# Antibody variants against UPF0125 protein G3I08_09960

The target was UPF0125 protein G3I08_09960 from Ferrovum.

Target sequence: MDVTVVYALPEHQFIRKVRVSDTALIADALAASGVLEKYPDIDWAREAIGVWGRVRSLTTPLRPGDRVEIYRPRQVDPKAQRRSRLKSS

Starting antibody Fv, numbered sequentially along each chain: VH: QVQLVQSGAEVKKPGASVKVSCKASGYNFKKSYTNWVRQATGQGLEWMGWMKPVFGLTGYAQKFQGRVTMTRNTSISTAYMELSSLRSEDTAVYYCARFVGMRYGVSDDGTDVWGQGTTVTVSS VL: QSVLTQPPSVSAAPGQKVTISCSGSSSIIGRNSVYWYQQLPGTAPKLLIYSNNKRPSGIPDRFSGSKSGTSATLGITGLQTGDEADYYCGTYDLSEGVTFVFGGGTKLTVL

Predicted complex (target, then binder):
């Protein structure tokens, strides 16, 4: 099956289409994409991973056409945490 | 050559633990699954679990949950299976294997790889 | 009492055909690909059939596989005495992560 791996970074996106077996897990798509080689410092205990916007575990089975998204840990930003400031900007 | 080479036979007493090693060569060990399968004399094959080295992920058969631990040392391409609280019923040949269909992104050539087996005898 | 049910034994004469069945639930065999393994005496298992009906390189075409509904079948034609072995079906279970299950095995005797 074909799936897409996405890792959104501040300055660019990592996007790779990969071919995986019909029994593949999210972990398999990540390993096939080259993302582990390109970003060896990803802390998999902290990073959230999702399929179509829903958080999933590394052991979640894939479906054809799935979009696997690596979510960066949310950085604490005083502006993002102050909703009145977001409205005034 | 693609191969899996296992550690030698073990004799254990009830209540002890055993740790079997499985060294891989000829393929991408860190991105491939290693499965563990056992077989008691005159019995069928029994799947115990899988381990994926690059993430240290495991999936265990429910029968072994809480007694089995599957680990690896990626730098030497070696998988380990440890079974604790041994009983006489755990006497078996233990195999490591790379299954078809649990591999990601690798061609579906249909080739599996099995270790030679490790005999574990649990006796008092 | 495996999740996958196989006959305990089958037999046939050299040159004949035999079939070995593997039955399971719709949630297992009905949804997942079936694999077949041969185990010759004193050896590790060897894959004969993957993805229901595909043969690995080096497996003769007298070995065949099929799946229909909740049942899978291994077919062996032109039986040889060297085909005396134990045969196992197996499948992945994707319902709660990924696990694997073997059938109970079938002993083939070539008489």
């Amino acid at each position: 099956m074909d799936v897409t791996v996405v890792y959104a970074l501040p300055e660019h996106q990592f996007i790779r289409k990969v071919r995986v077996s019909d029994t593949a897990l999210i972990a398999d798509a990540l390993a096939a994409s080259g993302v582990l080689e390109k970003y060896p410092d990803i802390d998999w205990a902290r990073e959230a991973i999702g399929v179509w916007g829903r958080v999933r575990s590394l052991t979640t089975p894939l479906r054809p056409g799935d979009r696997v998204e690596i979510y960066r840990p949310r950085q604490v930003d005083p502006k993002a945490q102050r909703r009145s400031r977001l409205k005034s900007s | 050559q693609v191969q899996l080479v296992q550690s030698g036979a073990e004799v254990k007493k009830p209540g002890a633990s055993v740790k079997v090693s499985c060294k891989a060569s000829g393929y991408n060990f860190k991105k491939s699954y290693t499965n563990w399968v056992r077989q008691a004399t005159g019995q069928g094959l029994e799947w115990m679990g899988w381990m994926k080295p690059v993430f240290g992920l495991t999936g265990y058969a429910q029968k072994f949950q809480g007694r089995v631990t599957m680990t690896r040392n990626t730098s030497i391409s070696t998988a380990y299976m440890e079974l604790s609280s041994l009983r006489s019923e755990d006497t078996a040949v233990y195999y490591c294997a790379r299954f078809v269909g649990m591999r990601y992104g690798v061609s579906d050539d249909g080739t599996d790889v099995w270790g030679q087996g490790t005999t574990v005898t649990v006796s008092s | 009492q495996s999740v996958l049910t196989q006959p305990p034994s089958v037999s046939a004469a050299p040159g004949q055909k035999v079939t070995i069945s593997c039955s399971g639930s719709s949630s297992i065999i009905g949804r997942n690909s079936v694999y077949w393994y041969q185990q010759l005496p004193g050896t590790a298992p060897k894959l004969l059939i993957y993805s229901n009906n595909k043969r690995p390189s080096g497996i003769p075409d007298r070995f065949s596989g099929s799946k229909s509904g909740t049942s899978a079948t291994l077919g062996i034609t032109g039986l040889q005495t060297g085909d005396e072995a134990d045969y196992y079906c197996g499948t992945y279970d994707l319902s709660e992560g990924v696990t694997f299950v073997f059938g109970g095995g079938t002993k083939l005797t070539v008489l």

All structures and binding effects here came from model predictions, and experiments might show something different.

## Step 1: heavy R103Y

Heavy R103Y, in CDR-H3, was predicted to be neutral. The arginine had no stable target contact, and the tyrosine only grazed target Ser21. Heavy Lys52 lost its packing against target Ala27, and heavy Gly101 its backbone hydrogen bond to target Ser21, at no evident cost. The starting design was kept.

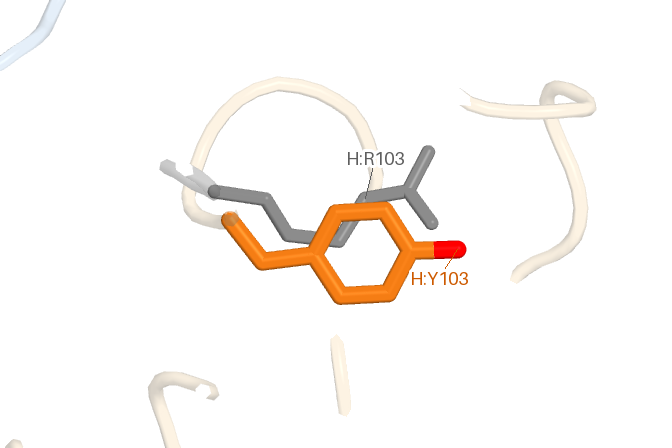
Heavy R103Y, with the old side chain gray and the new one orange; target residues, blue in the close-ups, were too distant to be drawn here. In every panel, a dashed line is a polar contact in that particular model; the text follows the consensus of the predictions, so the two can differ.

## Step 2: light G97Y

The light G97Y variant was predicted to bind worse and was dropped. This CDR-L3 glycine had just reached target Pro61. A bulky ring may have crowded the site or altered the loop, but the variant's structure was too uncertain to tell.

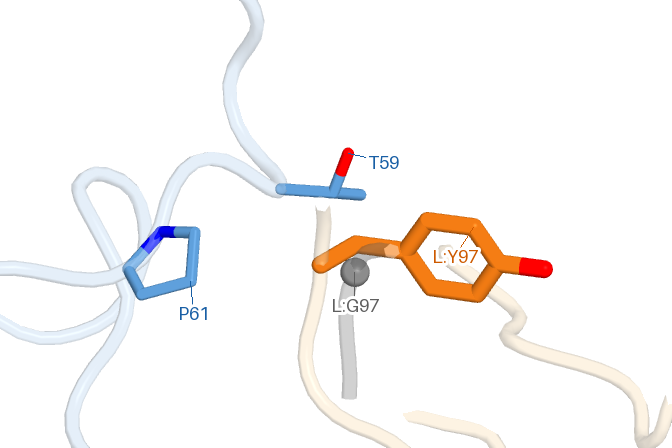
Light G97Y with target Thr59 and Pro61.

## Step 3: light Y92F

Light Y92F was predicted to be deleterious. The CDR-L3 tyrosine had rested against target Thr23. Phenylalanine lacks only the hydroxyl, suggesting that this group mattered, although it had shown no hydrogen bond to the target and the variant could not be placed reliably. Tyrosine stayed.

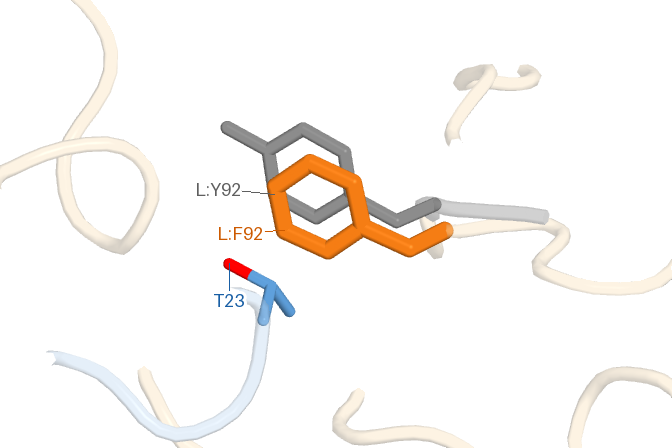
Light Y92F beside target Thr23.

## Step 4: light V98W

Predicted affinity was about the same with light V98W. Both valine and tryptophan at this CDR-L3 position lay against target Leu25. The hydrophobic contact apparently accommodated a large ring without profiting from it, and the replacement was not kept.

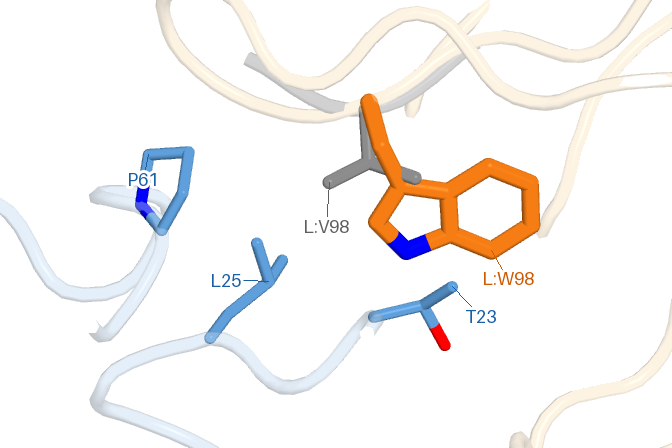
Light V98W with target Thr23, Leu25 and Pro61.

## Step 5: heavy G105N

Heavy G105N was predicted to be neutral and was not carried forward. The CDR-H3 glycine had brushed target Arg19, Val20 and Ser21. Asparagine made no lasting contact, but neighbouring heavy Val106 settled against those same residues, perhaps compensating.

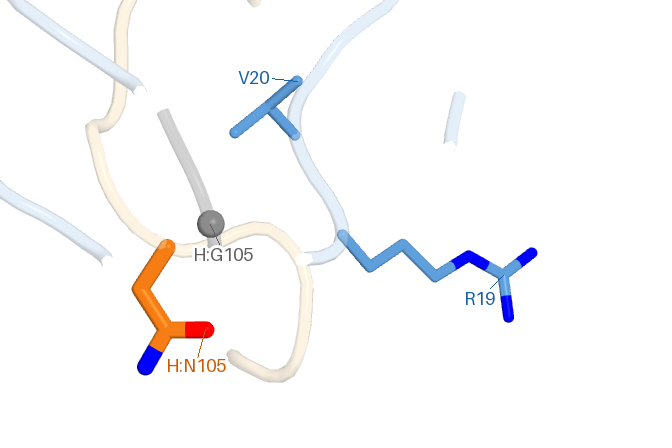
Heavy G105N near target Arg19 and Val20.

## Step 6: heavy V54I/light G97Y

Predicted affinity was lower with heavy V54I/light G97Y, and neither replacement was kept. Heavy Val54, in CDR-H2, had lightly touched target Leu36, as light Gly97 had target Pro61. The new contacts could not be modelled with confidence. Because light G97Y was already unfavorable alone, the isoleucine's effect remained unknown.

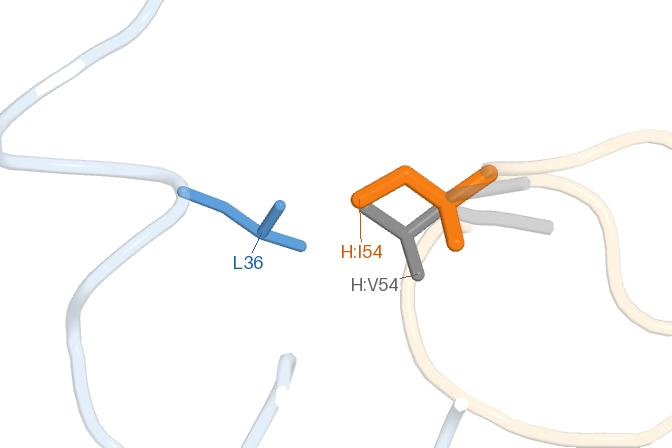
Heavy V54I beside target Leu36.

## Step 7: light S33T

The light S33T variant was predicted to bind about as well as the best design so far. In CDR-L1, both small hydroxyl side chains only skimmed target Asp22, so the added methyl seemed to offer little. Heavy Gly101 lost its backbone hydrogen bond to target Thr23. Serine was retained.

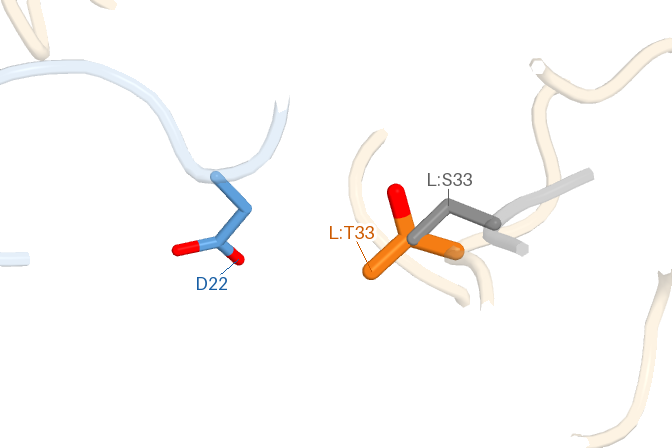
Light S33T near target Asp22.

## Step 8: heavy V54Y

Heavy V54Y was predicted to be deleterious and was discarded. Valine had made only marginal contact with target Leu36, and the tyrosine variant gave no dependable binding geometry. The ring may have been too large here, since a faint contact need not mean spare room.

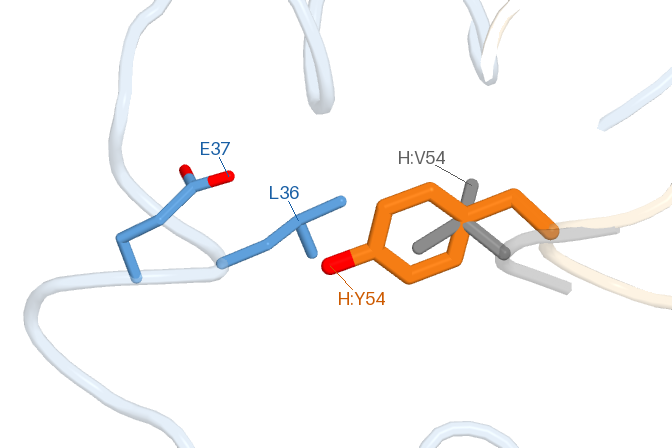
Heavy V54Y with target Leu36 and Glu37.

## Step 9: heavy Y33A

Heavy Y33A, in CDR-H1, was predicted to be neutral. Tyrosine had packed against target Asp28 and hydrogen-bonded to it, whereas alanine did neither. The salt bridge from heavy Lys31 to target Glu37 also disappeared, as did the packing of heavy Lys52 against target Ala27. Heavy Val54 gained contact with target Ala31, but the contacts did not fully explain why the losses were tolerated. The starting design remained the best design so far.

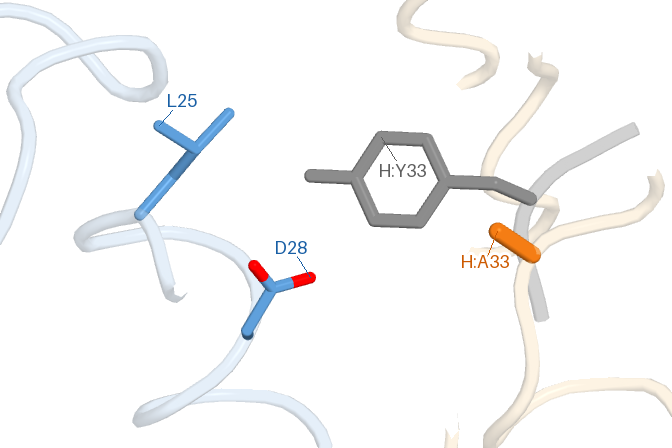
Heavy Y33A with target Leu25 and Asp28.

## Step 10: heavy K52Y

The heavy K52Y variant was predicted to bind far better and became the best design so far. The CDR-H2 lysine had lain against target Ala27 and formed a salt bridge with target Asp28. Tyrosine packed against both of these helical residues and hydrogen-bonded to the aspartate.

The ring plausibly offered a broader, more rigid surface while preserving a polar interaction. A salt bridge can be worth less than it appears, because charged groups must shed water and a flexible lysine must give up motion.

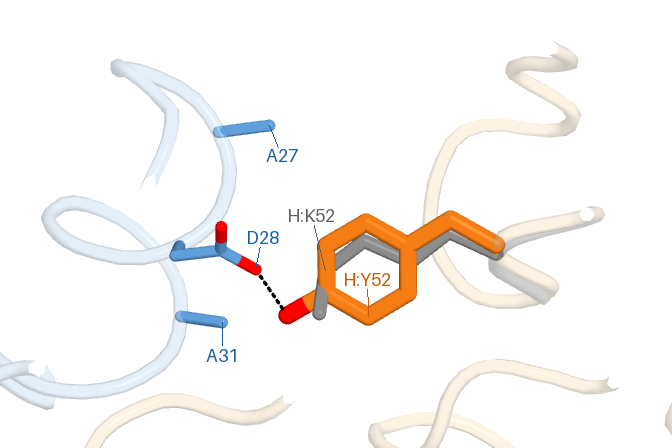
Heavy K52Y with target Ala27, Asp28 and Ala31.

## Step 11: heavy R103G/Y104A

Added to heavy K52Y, heavy R103G/Y104A was predicted to be beneficial, and both replacements were carried forward. In the preceding design, heavy Arg103 had made a backbone hydrogen bond to target Ser21; glycine instead grazed target Asp28. Heavy Ala104 kept the tyrosine's packing against target Ala31 and Ala32. Smaller side chains may have let CDR-H3 fit more easily, but neither replacement could be credited separately.

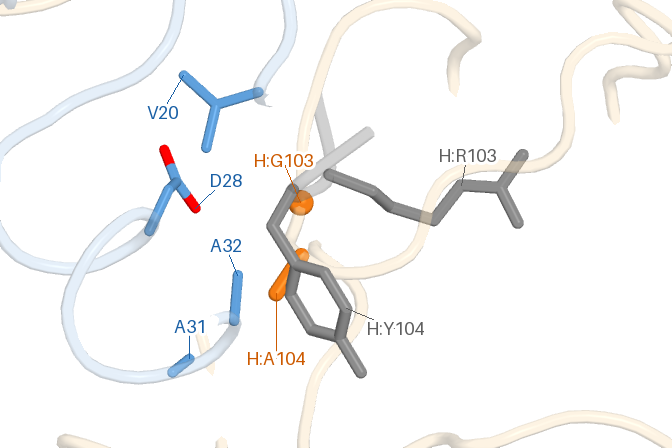
Heavy R103G/Y104A with target Val20, Asp28, Ala31 and Ala32.

## Step 12: light V98L

Predicted affinity was higher with light V98L, which joined the best design so far. Leucine, like valine, sat against target Leu25, while heavy Ala104 lost its packing against target Ala31, so the contacts alone did not explain the gain. Leucine may have matched the surface better than short valine or bulky tryptophan, although tryptophan was tested in an earlier background.

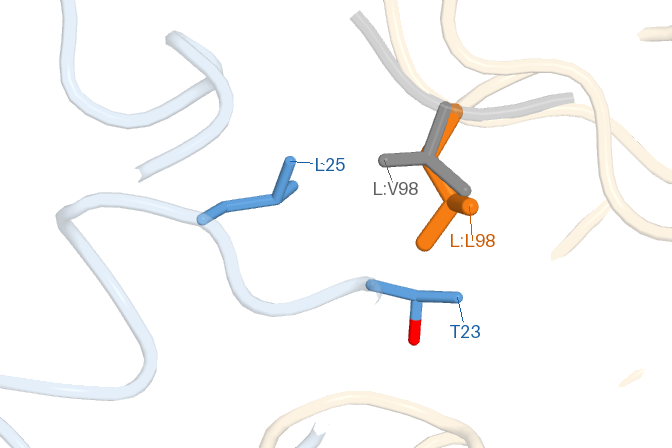
Light V98L beside target Thr23 and Leu25.

## Step 13: heavy F55M/G103K

The heavy F55M/G103K variant was predicted to bind far worse and was rejected. Heavy Phe55, in CDR-H2, had covered a hydrophobic patch formed by target Ala27, Leu30, Leu36, Trp44 and Leu58. Methionine stayed on the patch but lost target Ala27 and Leu30. Heavy Gly103 had brushed target Ser21, Thr23 and Asp28, whereas lysine just reached the aspartate. Light Leu98 gained packing against target Thr23.

Poorer filling of the patch was a plausible cause, but the lysine could also have contributed.

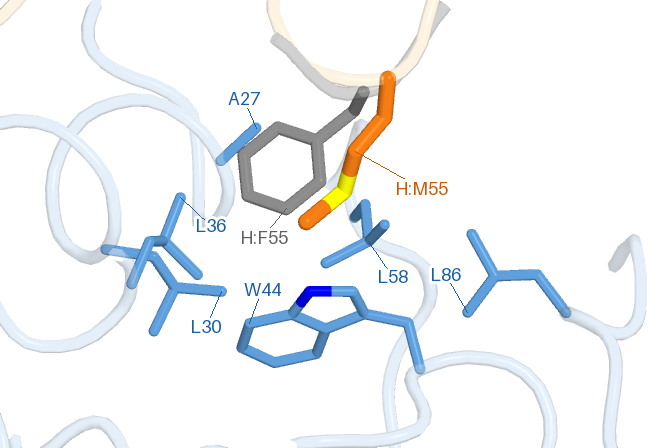
Heavy F55M with target Ala27, Leu30, Leu36, Trp44, Leu58 and Leu86.

## Step 14: heavy K31N/G103M

Heavy K31N/G103M was predicted to be deleterious and was not kept. Heavy Lys31, in CDR-H1, had packed against target Ala31, hydrogen-bonded to its backbone and formed a salt bridge with target Glu37. The shorter, uncharged asparagine retained only a slight touch on target Ala31. Of the faint contacts of heavy Gly103, methionine kept only target Asp28.

Elsewhere, heavy Ala104 regained packing against target Ala31, and heavy Val106 met target Arg19. Losing the lysine's interactions may have outweighed these gains, though the two replacements were not tested separately.

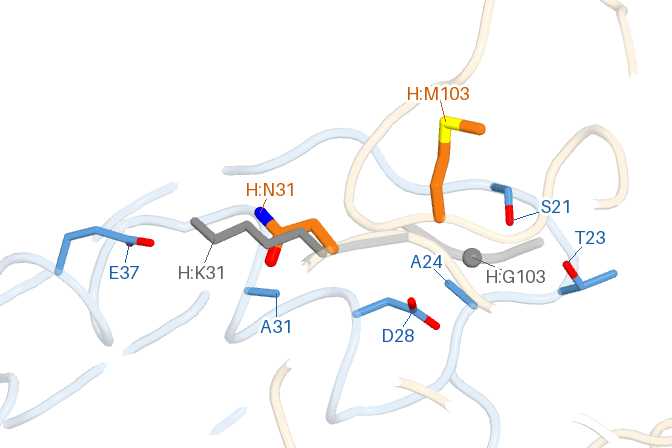
Heavy K31N/G103M with target Ser21, Thr23, Ala24, Asp28, Ala31 and Glu37.

## Step 15: light G97S

Light G97S left predicted affinity about the same, and glycine was retained. Glycine had skimmed target Thr59, whereas serine hydrogen-bonded to that residue's backbone. The bond may simply have replaced one to water. Taken with light G97Y, this suggested room for a small side chain but not a large ring.

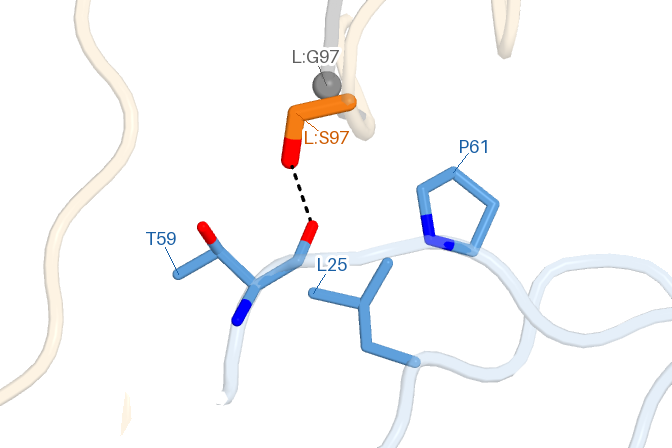
Light G97S with target Leu25, Thr59 and Pro61.

## The final design: heavy K52Y/R103G/Y104A and light V98L

The best design overall carried heavy K52Y/R103G/Y104A and light V98L. It was predicted to bind far better than the start, and its interface was modelled with confidence.

Final sequence: VH: QVQLVQSGAEVKKPGASVKVSCKASGYNFKKSYTNWVRQATGQGLEWMGWMYPVFGLTGYAQKFQGRVTMTRNTSISTAYMELSSLRSEDTAVYYCARFVGMGAGVSDDGTDVWGQGTTVTVSS VL: QSVLTQPPSVSAAPGQKVTISCSGSSSIIGRNSVYWYQQLPGTAPKLLIYSNNKRPSGIPDRFSGSKSGTSATLGITGLQTGDEADYYCGTYDLSEGLTFVFGGGTKLTVL

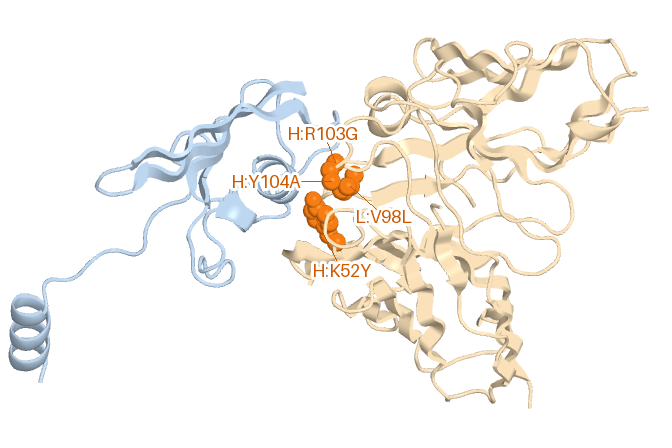
The final complex, with the target pale blue, the binder pale orange and the side chains that differ from the start as orange spheres.

## What this target wanted from a binder

The predictions favored aromatic side chains in CDR-H2. Heavy Tyr52, the clearest single gain, combined packing against target Ala27 and Asp28 with a hydrogen bond. Heavy Phe55 covered the hydrophobic patch around target Leu36 and Trp44. Heavy Trp50 met target Leu25, and heavy Leu57 met target Leu58 and Thr59, though neither was varied.

In CDR-L3, the predictions favored the medium-sized aliphatic side chain of light Leu98 against target Leu25. They also preferred light Tyr92 to phenylalanine against target Thr23, which light Leu94 contacted too. In CDR-H3, the small heavy Gly103 and Ala104 were favored as a pair, and the loop supplied backbone hydrogen bonds from heavy Gly101 to target Ser21 and Thr23 and from heavy Ala104 to target Asp28. The long, positive heavy Lys31 appeared to suit target Ala31 and Glu37, while heavy Tyr33 contacted target Asp28 but was dispensable in the starting background.

The predictions argued against tyrosine at heavy 54 or light 97, and against the pairs heavy F55M/G103K and heavy K31N/G103M. Overall, they seemed to favor closely fitted packing over simply adding bulk or another hydrogen bond.